Q: The target is an RNA 2',3'-cyclic phosphodiesterase from unclassified Acidobacteriota.

Target sequence: MRLFVAVAIPEAHRQRLGERLRALGPASPRARWERAEKLHLTLRFLGEVAPQRLPELEAALAGATASASPLTVRLTAGGAFPPAGRARVLWVGAEPEAGLVTLQQAVATAVAPFAEREEGRPFRPHLTLARCDPPWEAREVARFVSELGTPAPEPFPVTACQLVESRLGPGGARHTGIASFPLGGEGESRAERGEERR

Starting antibody Fv, numbered sequentially along each chain: VH: EVQLVESGGGLVQPGGSLRLSCAASGFFLSDYDMHWVRQAPGKGLEWVAEFDFLPVVKYYADSVKGRFTISADTSKNTAYLQMNSLRAEDTAVYYCARPIPSDSEYEPLRYFAYWGQGTLVTVSS VL: DIQMTQSPSSLSASVGDRVTITCRASQSINKYLAWYQQKPGKAPKLLIYSASTLQSGVPSRFSGSRSGTDFTLTISSLQPEDFATYYCQQDRSLPLTFGQGTKVEIK

Co-folded model of the target and the binder:
Amino acid sequence: MRLFVAVAIPEAHRQRLGERLRALGPASPRARWERAEKLHLTLRFLGEVAPQRLPELEAALAGATASASPLTVRLTAGGAFPPAGRARVLWVGAEPEAGLVTLQQAVATAVAPFAEREEGRPFRPHLTLARCDPPWEAREVARFVSELGTPAPEPFPVTACQLVESRLGPGGARHTGIASFPLGGEGESRAERGEERR
Amino acid sequence: EVQLVESGGGLVQPGGSLRLSCAASGFFLSDYDMHWVRQAPGKGLEWVAEFDFLPVVKYYADSVKGRFTISADTSKNTAYLQMNSLRAEDTAVYYCARPIPSDSEYEPLRYFAYWGQGTLVTVSS
Amino acid sequence: DIQMTQSPSSLSASVGDRVTITCRASQSINKYLAWYQQKPGKAPKLLIYSASTLQSGVPSRFSGSRSGTDFTLTISSLQPEDFATYYCQQDRSLPLTFGQGTKVEIK
Repeated sequence: MRLFVAVAIPEAHRQRLGERLRALGPASPRARWERAEKLHLTLRFLGEVAPQRLPELEAALAGATASASPLTVRLTAGGAFPPAGRARVLWVGAEPEAGLVTLQQAVATAVAPFAEREEGRPFRPHLTLARCDPPWEAREVARFVSELGTPAPEPFPVTACQLVESRLGPGGARHTGIASFPLGGEGESRAERGEERR
Repeated sequence: EVQLVESGGGLVQPGGSLRLSCAASGFFLSDYDMHWVRQAPGKGLEWVAEFDFLPVVKYYADSVKGRFTISADTSKNTAYLQMNSLRAEDTAVYYCARPIPSDSEYEPLRYFAYWGQGTLVTVSS
Repeated sequence: DIQMTQSPSSLSASVGDRVTITCRASQSINKYLAWYQQKPGKAPKLLIYSASTLQSGVPSRFSGSRSGTDFTLTISSLQPEDFATYYCQQDRSLPLTFGQGTKVEIK
């Protein structure tokens, strides 16, 4: 299974972003714009994980997230990777960076035994909005940042992490939620949740 | 055609400095992560340093940390390796290398499909 | 650091021989292994990546396989141009590490 761990973005925020991206797309150079339902903040990409290891992976995530504090997050400004000319990824930032880095470090440490590879790049909190092929020039990136503005600026609670499967298909990657892992300090323990009436 | 051309090697005394250049053609330097790999005479291959663009970050082998600095000038399509406080064990042919393409901002691949022909650095008293 | 141990250190073979070279990782590297060929005075040439994927332009007599932490490069019928030194390299984690090399010589 090709898996990653992410923070989900609320549907209202995803829909506002999706509307903004559709407005930008027609006037922009070629790019593969993300659909609203796929918008997320990746914490750790795992690559291929044997399905037999899934119970152990879920237990590790549950342990890590139980000790993590919930966050209030907000989207910030647009950017690109690389940040000037020849940009291949367009994104929107998220804050607070320190809180997101702390959460990411806890998740990454817990899931490291399940990852195909060591993390290849430092974590920088962002939501990927588009992939550019051919790469965009600095002028085009600057216009994107200006026209994007501060999309969906309302803060939102981050109270769980998601384990997500990514499958390639004719229409691109498809994401399927596998499990959700509540962050600690959100009131109830998992033991209490597990004992809730059905 | 993809080409990488190293230059700047030569003879230097211990404690000296050199700057190596890797001129890239047939592709934009900023589209790939760039590496230096060295080979001491009659010895195997040793990875030295990596310069990434997604985001901009630098990595070094422990044997060279604090002494070597990798950099890039995208306007000249050229990568550099600044080598300071050189030691006899730094004597090697230095290659710059470019990996195969990767579509992932999260999982760079480090399989080197393209290499320069190398530049010799000799550190001798 | 992940150590890559190649065996044998050298071998002698004739044109047409089947040649196998083994690389063992000191810990799991999953599929993240490459094989390179290097001739004297030349840069290395990528043959195989991701343990078994043949690089474009590389002859089909080269193949790679994996069993746990053991990786094998096979040349099914050795050709005159295949006399060289072969290196494995892991891409599981930094620092990137290479095997010490296997020299394939004419018998």

A: All structures and binding outcomes here are computed predictions, not measurements.

Q: The first trial pairs heavy-chain Asp31Asn with light-chain Asn30Asp. Asp31, in CDR-H1, salt-bridges target Arg86 and hydrogen-bonds Arg88; Asn30, in CDR-L1, hydrogen-bonds target Glu116's backbone. Does the pair reduce affinity?

A: Yes, predicted affinity drops sharply, and no reliable complex emerges. Removing a negative charge beside arginines and adding one beside a glutamate could each be responsible.

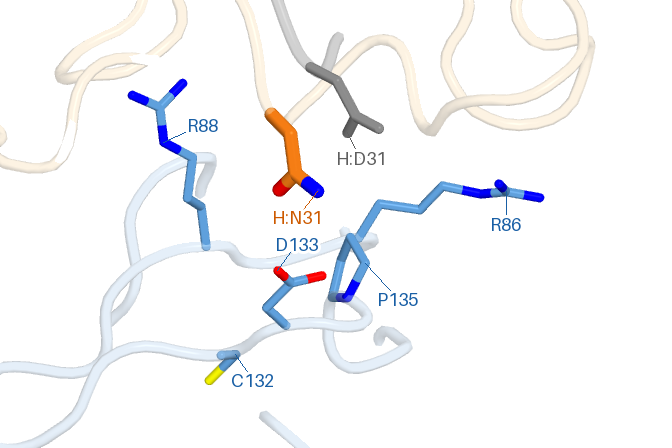
Heavy-chain Asp31Asn near target Arg86 and Arg88, with the old side chain gray, the new orange and target residues blue. These views use one predicted model apiece and draw its polar contacts as dashes; some don't hold up in repeat predictions, and the text doesn't count them.

Q: Next come heavy-chain Asp33Ser and light-chain Leu94Arg. Asp33 salt-bridges target Arg121; Leu94, in CDR-L3, hydrogen-bonds target Glu118 through its backbone. How does affinity change?

A: Predicted affinity rises, making this the current lead. Ser33 has no lasting contact, while Arg94 keeps the backbone bond and adds one to target Gly120's backbone, as heavy-chain Arg110 loses its own. Arginine plausibly suits this acidic stretch, though neither mutation is tested alone.

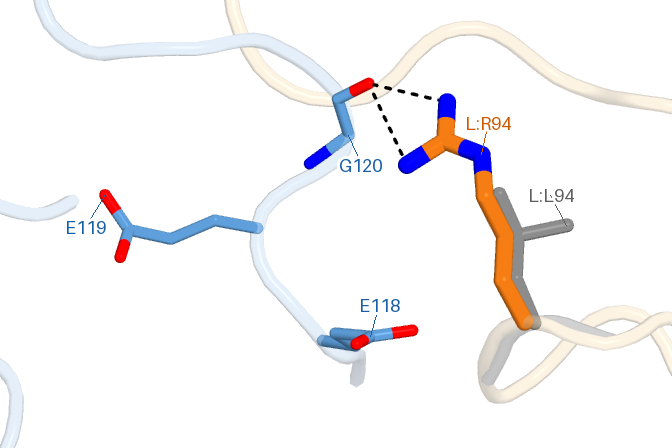
Light-chain Leu94Arg beside target Glu118, Glu119 and Gly120.

Q: Light-chain Arg92 rests against target Glu116 and Arg117 and hydrogen-bonds the backbones of Glu116 and Glu118. Does Arg92Asp improve binding?

A: No, predicted binding is far worse. Asp92 retains only the Arg117 packing, and light-chain Asn30 also loses its hydrogen bond. A short, acidic side chain probably fits poorly among these glutamates.

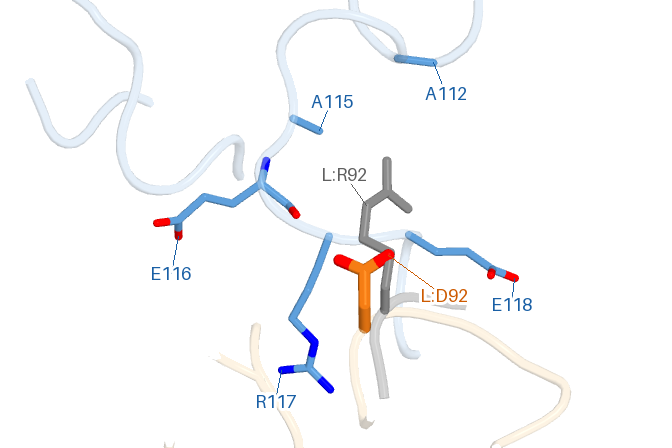
Light-chain Arg92Asp beside target Glu116, Arg117 and Glu118.

Q: Heavy-chain Ser104, in CDR-H3, hydrogen-bonds target Arg121 through its backbone, and light-chain Ser93 lies against target Glu118. Is Ser104Gln with Ser93Tyr an upgrade over the current lead?

A: No, it's a large predicted downgrade. Both contacts survive, and light-chain Arg94 gains a salt bridge to Glu118, but heavy-chain Asp52 loses its bridge to Arg121. The added bulk may shift neighbouring loops.

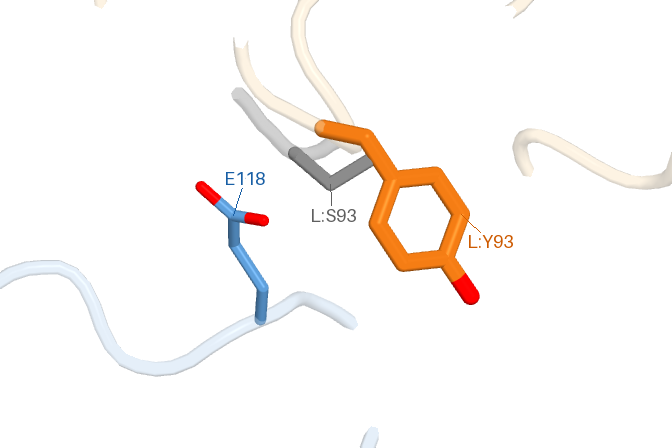
Light-chain Ser93Tyr against target Glu118.

Q: Heavy-chain Ser30 grazes target Pro82, Arg86 and Arg88 in the current lead. Is Ser30Leu beneficial, detrimental or neutral when paired with heavy-chain Ser104Thr, at the position bonded to target Arg121?

A: Detrimental, the model predicts. Leu30 only brushes target Ala84, and Thr104 loses the Arg121 bond. Branched side chains may fit these spots less easily than serine.

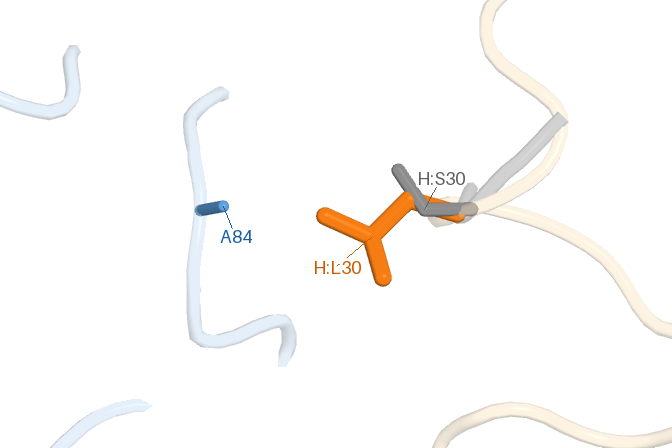
Heavy-chain Ser30Leu near target Ala84, with the old binder laid onto the new pose.

Q: Heavy-chain Leu109 skims target Arg117, while light-chain Arg92 grips the Glu116–Glu118 stretch. How does Leu109Gln with Arg92Pro alter recognition?

A: Predicted recognition worsens greatly, leaving no dependable pose. Proline lacks a backbone NH and restricts the loop, which could disrupt the pairing with Glu118, but Gln109 may contribute too.

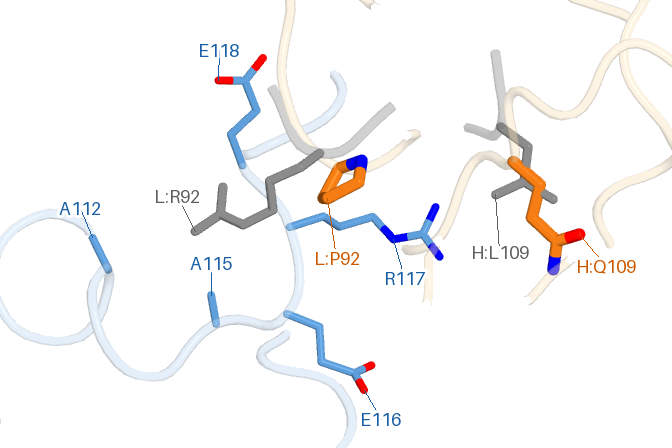
Light-chain Arg92Pro and heavy-chain Leu109Gln, with target Glu116, Arg117 and Glu118.

Q: Heavy-chain Val57, in CDR-H2, sits against target Pro122, and heavy-chain Ser104 has its backbone bond to target Arg121. Does Val57Glu with Ser104Asp reduce affinity?

A: No, predicted affinity increases, and the pair joins the current lead. Both contacts persist, and Glu57 adds a salt bridge to target Arg124. Acids likely complement this arginine-rich loop, though the credit can't be divided.

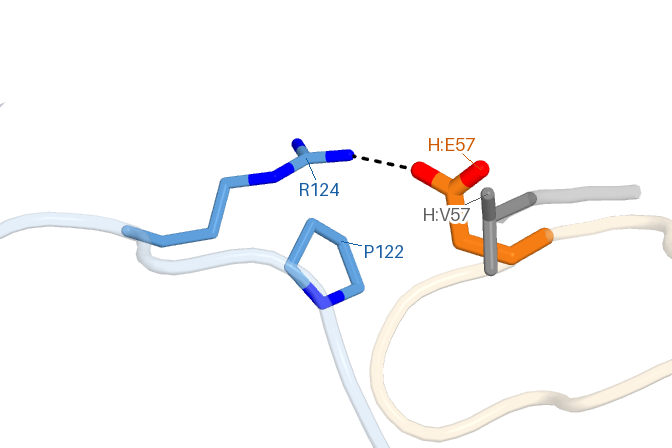
Heavy-chain Val57Glu beside target Pro122 and Arg124.

Q: Heavy-chain Leu54 nestles against target Phe81, Pro82 and Arg121; light-chain Arg92 holds target Glu116–Glu118. What happens to affinity with Leu54Tyr and Arg92Ile?

A: Predicted affinity falls steeply. Tyr54 stops packing against Phe81 and Arg121, Ile92 loses the Glu116 hydrogen bond, and heavy-chain Asp52 and Asp104 lose their bonds to Arg121. Tyrosine may be too large here, and isoleucine's side chain cannot hydrogen-bond.

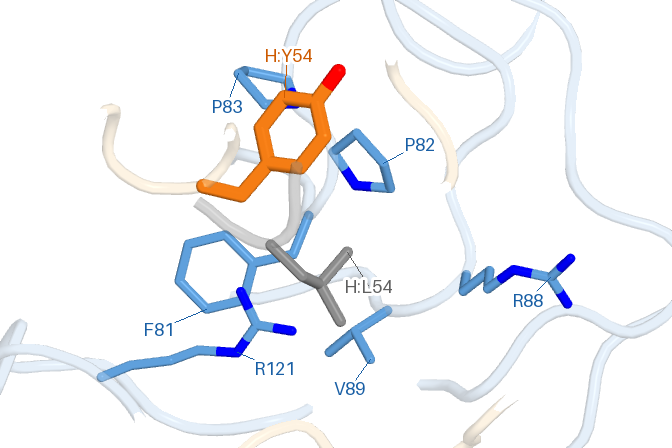
Heavy-chain Leu54Tyr among target Phe81, Pro82 and Arg121.

Q: Light-chain Asp91 salt-bridges and hydrogen-bonds target Arg117, and light-chain Ser93 touches target Glu118. Does Asp91Arg with Ser93Tyr improve binding?

A: No, predicted binding is much worse, with no trustworthy pose. Arg91 would face a like charge, but Tyr93 also appeared in an earlier large loss, so either could be responsible.

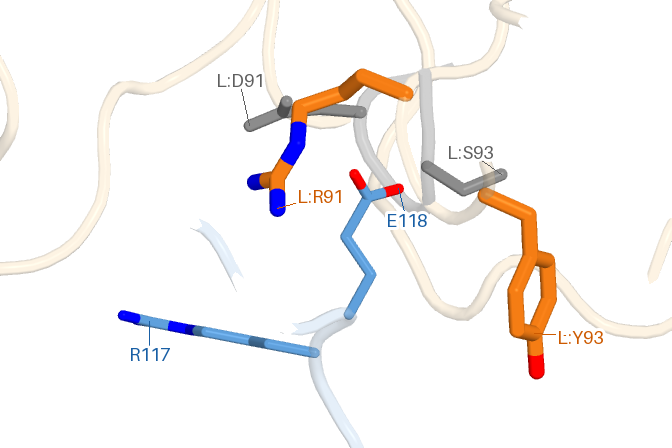
Light-chain Asp91Arg and Ser93Tyr, with target Arg117 and Glu118.

Q: Heavy-chain Asp31 now salt-bridges target Arg86 and Arg88, and heavy-chain Tyr106 rests on target Thr42 and His126. Is Asp31Ala with Tyr106Leu an upgrade?

A: No, the prediction is a major downgrade. Ala31 merely grazes target Pro82, Leu106 keeps only His126, and the bridge from heavy-chain Glu57 to target Arg124 disappears. Losing both a charge and a broad ring probably loosens the fit.

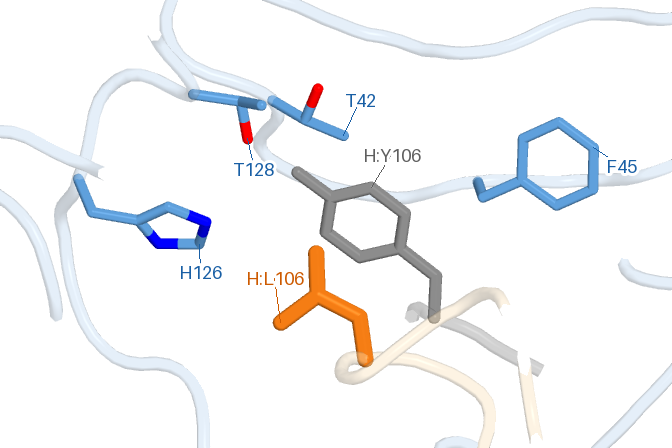
Heavy-chain Tyr106Leu near target Thr42, Phe45 and His126.

Q: Light-chain Arg92Gly alone removes the side chain lying along target Glu116 and Arg117. Beneficial, detrimental or neutral?

A: Detrimental in the prediction, though less so than aspartate was. The backbone bond to target Glu118 remains, but the packing and the Glu116 hydrogen bond vanish. Arginine's side chain therefore seems to contribute, and glycine may cost less because it adds no repelling charge.

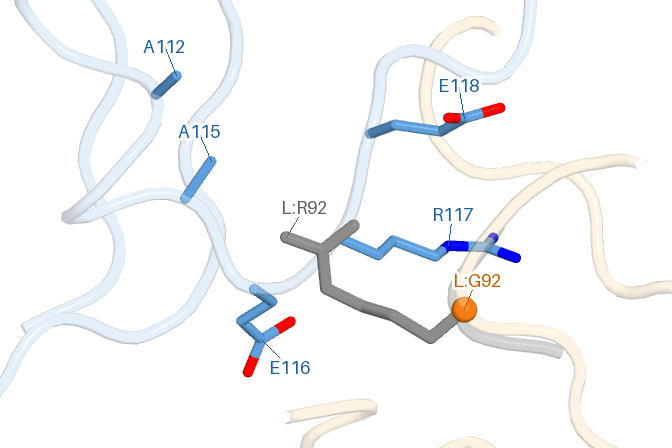
Light-chain Arg92Gly beside target Glu116, Arg117 and Glu118.

Q: Heavy-chain Phe53 brushes target Pro82, and heavy-chain Tyr106 contacts target Thr42 and His126. How does Phe53Val with Tyr106Trp alter recognition?

A: Predicted recognition worsens markedly. Val53 still brushes Pro82, Trp106 keeps only Thr42, and bonds to target Arg88, Arg121 and Arg124 are lost elsewhere. The larger ring may displace the binder, or valine may support CDR-H2 less well.

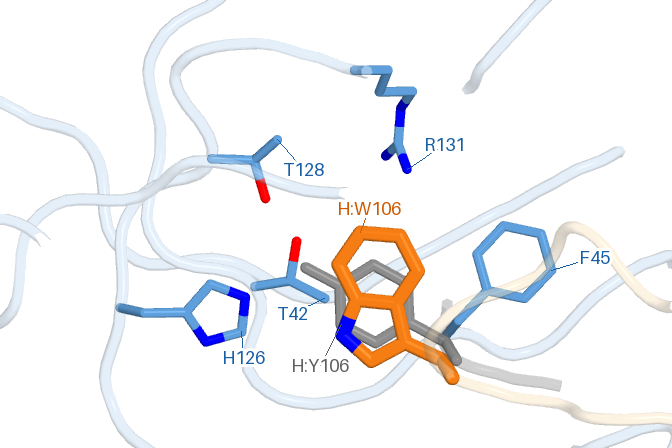
Heavy-chain Tyr106Trp near target Thr42, Phe45 and His126.

Q: Heavy-chain Arg110 sits near the like-charged target Arg117. Does Arg110Asp reduce affinity when combined with heavy-chain Tyr106Ser, at the Thr42 and His126 contact?

A: Yes, predicted affinity decreases greatly, and the complex cannot be placed reliably. Any relief from repulsion may be outweighed by losing the tyrosine ring, although Asp110 could itself be harmful.

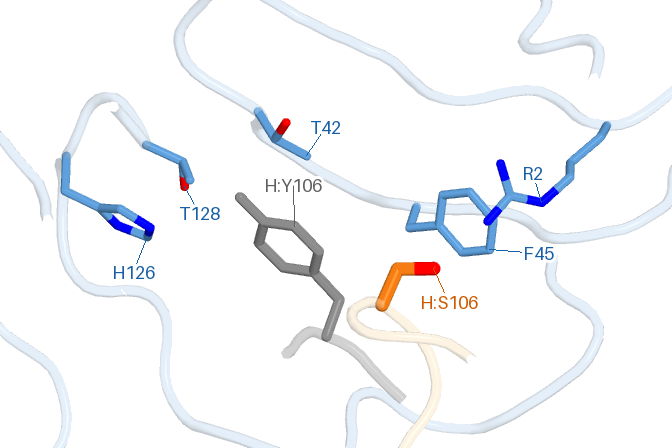
Heavy-chain Tyr106Ser near target Thr42, Phe45 and His126, with the variant laid onto the earlier design's pose.

Q: Heavy-chain Pro55, in CDR-H2, packs against target Phe81, Arg121 and Arg124. How does affinity change with Pro55Tyr?

A: Predicted affinity rises, and this becomes the current lead. Tyr55 keeps those contacts, adds target Pro122 and forms a backbone hydrogen bond to Arg124, while heavy-chain Val56 reaches target Pro83. The broader ring and a freed backbone NH probably outweigh the hydrogen bonds that heavy-chain Leu54 and Glu105 give up.

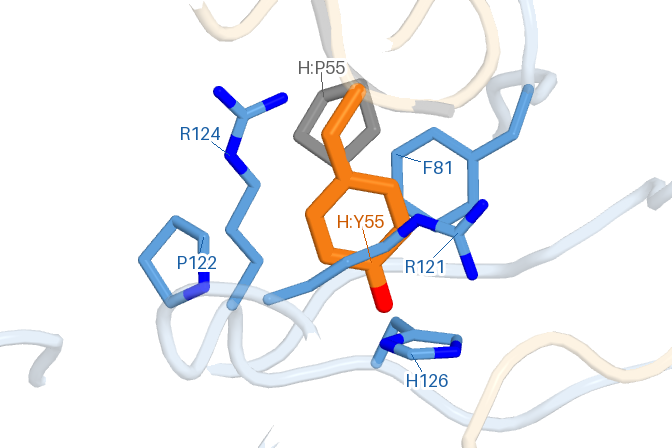
Heavy-chain Pro55Tyr among target Phe81, Arg121, Pro122 and Arg124.

Q: Heavy-chain Phe53 grazes target Pro82, and light-chain Ser93 leans on target Glu118. Does Phe53Tyr with Ser93Gly improve binding?

A: No, predicted binding stays about the same, so neither is kept. Tyr53 still grazes Pro82, and Gly93 touches Glu118 only lightly. Both positions seem to tolerate modest changes.

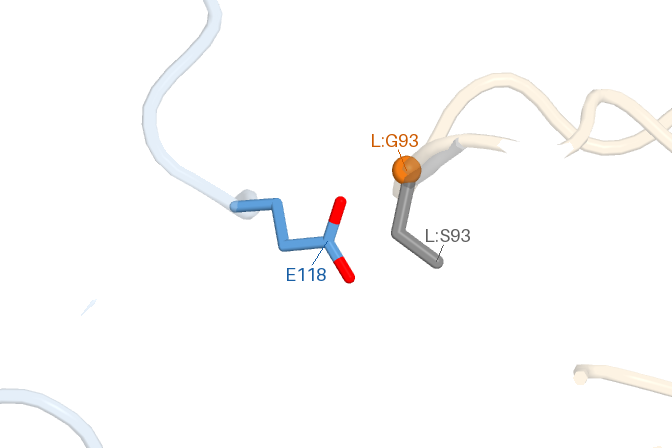
Light-chain Ser93Gly beside target Glu118.

Q: Heavy-chain Tyr55 contacts target Phe81, Arg121, Pro122 and Arg124. Is Tyr55Phe an upgrade?

A: No, it's a predicted sideways move, and tyrosine stays. Phe55 makes the same contacts, including the backbone bond, suggesting the hydroxyl is dispensable.

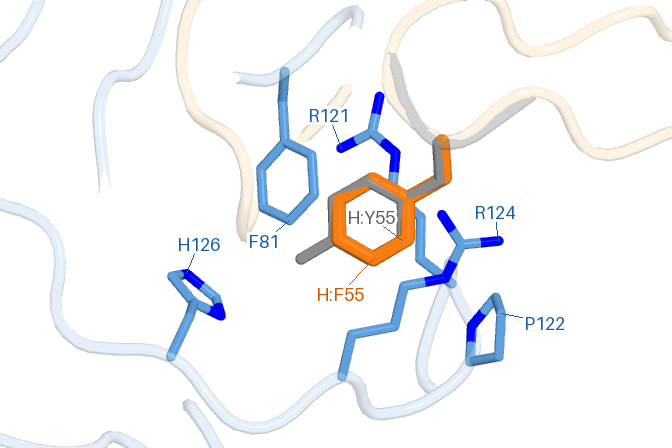
Heavy-chain Tyr55Phe among target Phe81, Arg121, Pro122 and Arg124.

Q: Which design is best overall?

A: The one carrying heavy-chain Asp33Ser, Pro55Tyr, Val57Glu and Ser104Asp with light-chain Leu94Arg. Its interface is confidently modelled, and its predicted binding is far better than the starting design's.

Its sequence: VH: EVQLVESGGGLVQPGGSLRLSCAASGFFLSDYSMHWVRQAPGKGLEWVAEFDFLYVEKYYADSVKGRFTISADTSKNTAYLQMNSLRAEDTAVYYCARPIPSDDEYEPLRYFAYWGQGTLVTVSS VL: DIQMTQSPSSLSASVGDRVTITCRASQSINKYLAWYQQKPGKAPKLLIYSASTLQSGVPSRFSGSRSGTDFTLTISSLQPEDFATYYCQQDRSRPLTFGQGTKVEIK

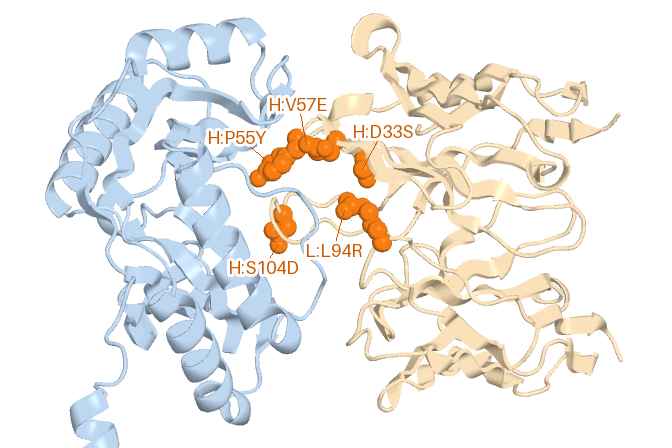
The whole final complex, with the target pale blue, the binder pale orange and side chains that differ from the start as orange spheres.

Q: What does this target want from a binder?

A: The predictions favor matching charges along the target's Glu116–Arg124 loop. Light-chain Arg92 and Arg94 line its acidic stretch, while light-chain Asp91 meets target Arg117, and heavy-chain Asp52 and Glu57 meet Arg121 and Arg124. Heavy-chain Asp31 adds a bridge to target Arg86.

They also favor an aromatic ring at heavy-chain 55, leucine at 54 against target Phe81, and tyrosine at 106 against target Thr42 and Phe45.

They argue against replacing light-chain Arg92, especially with aspartate. Tyrosine at light-chain 93, removing the acid at heavy-chain 31 or light-chain 91, and replacing heavy-chain Leu54 or Tyr106 also look risky, though that evidence comes only from paired mutations.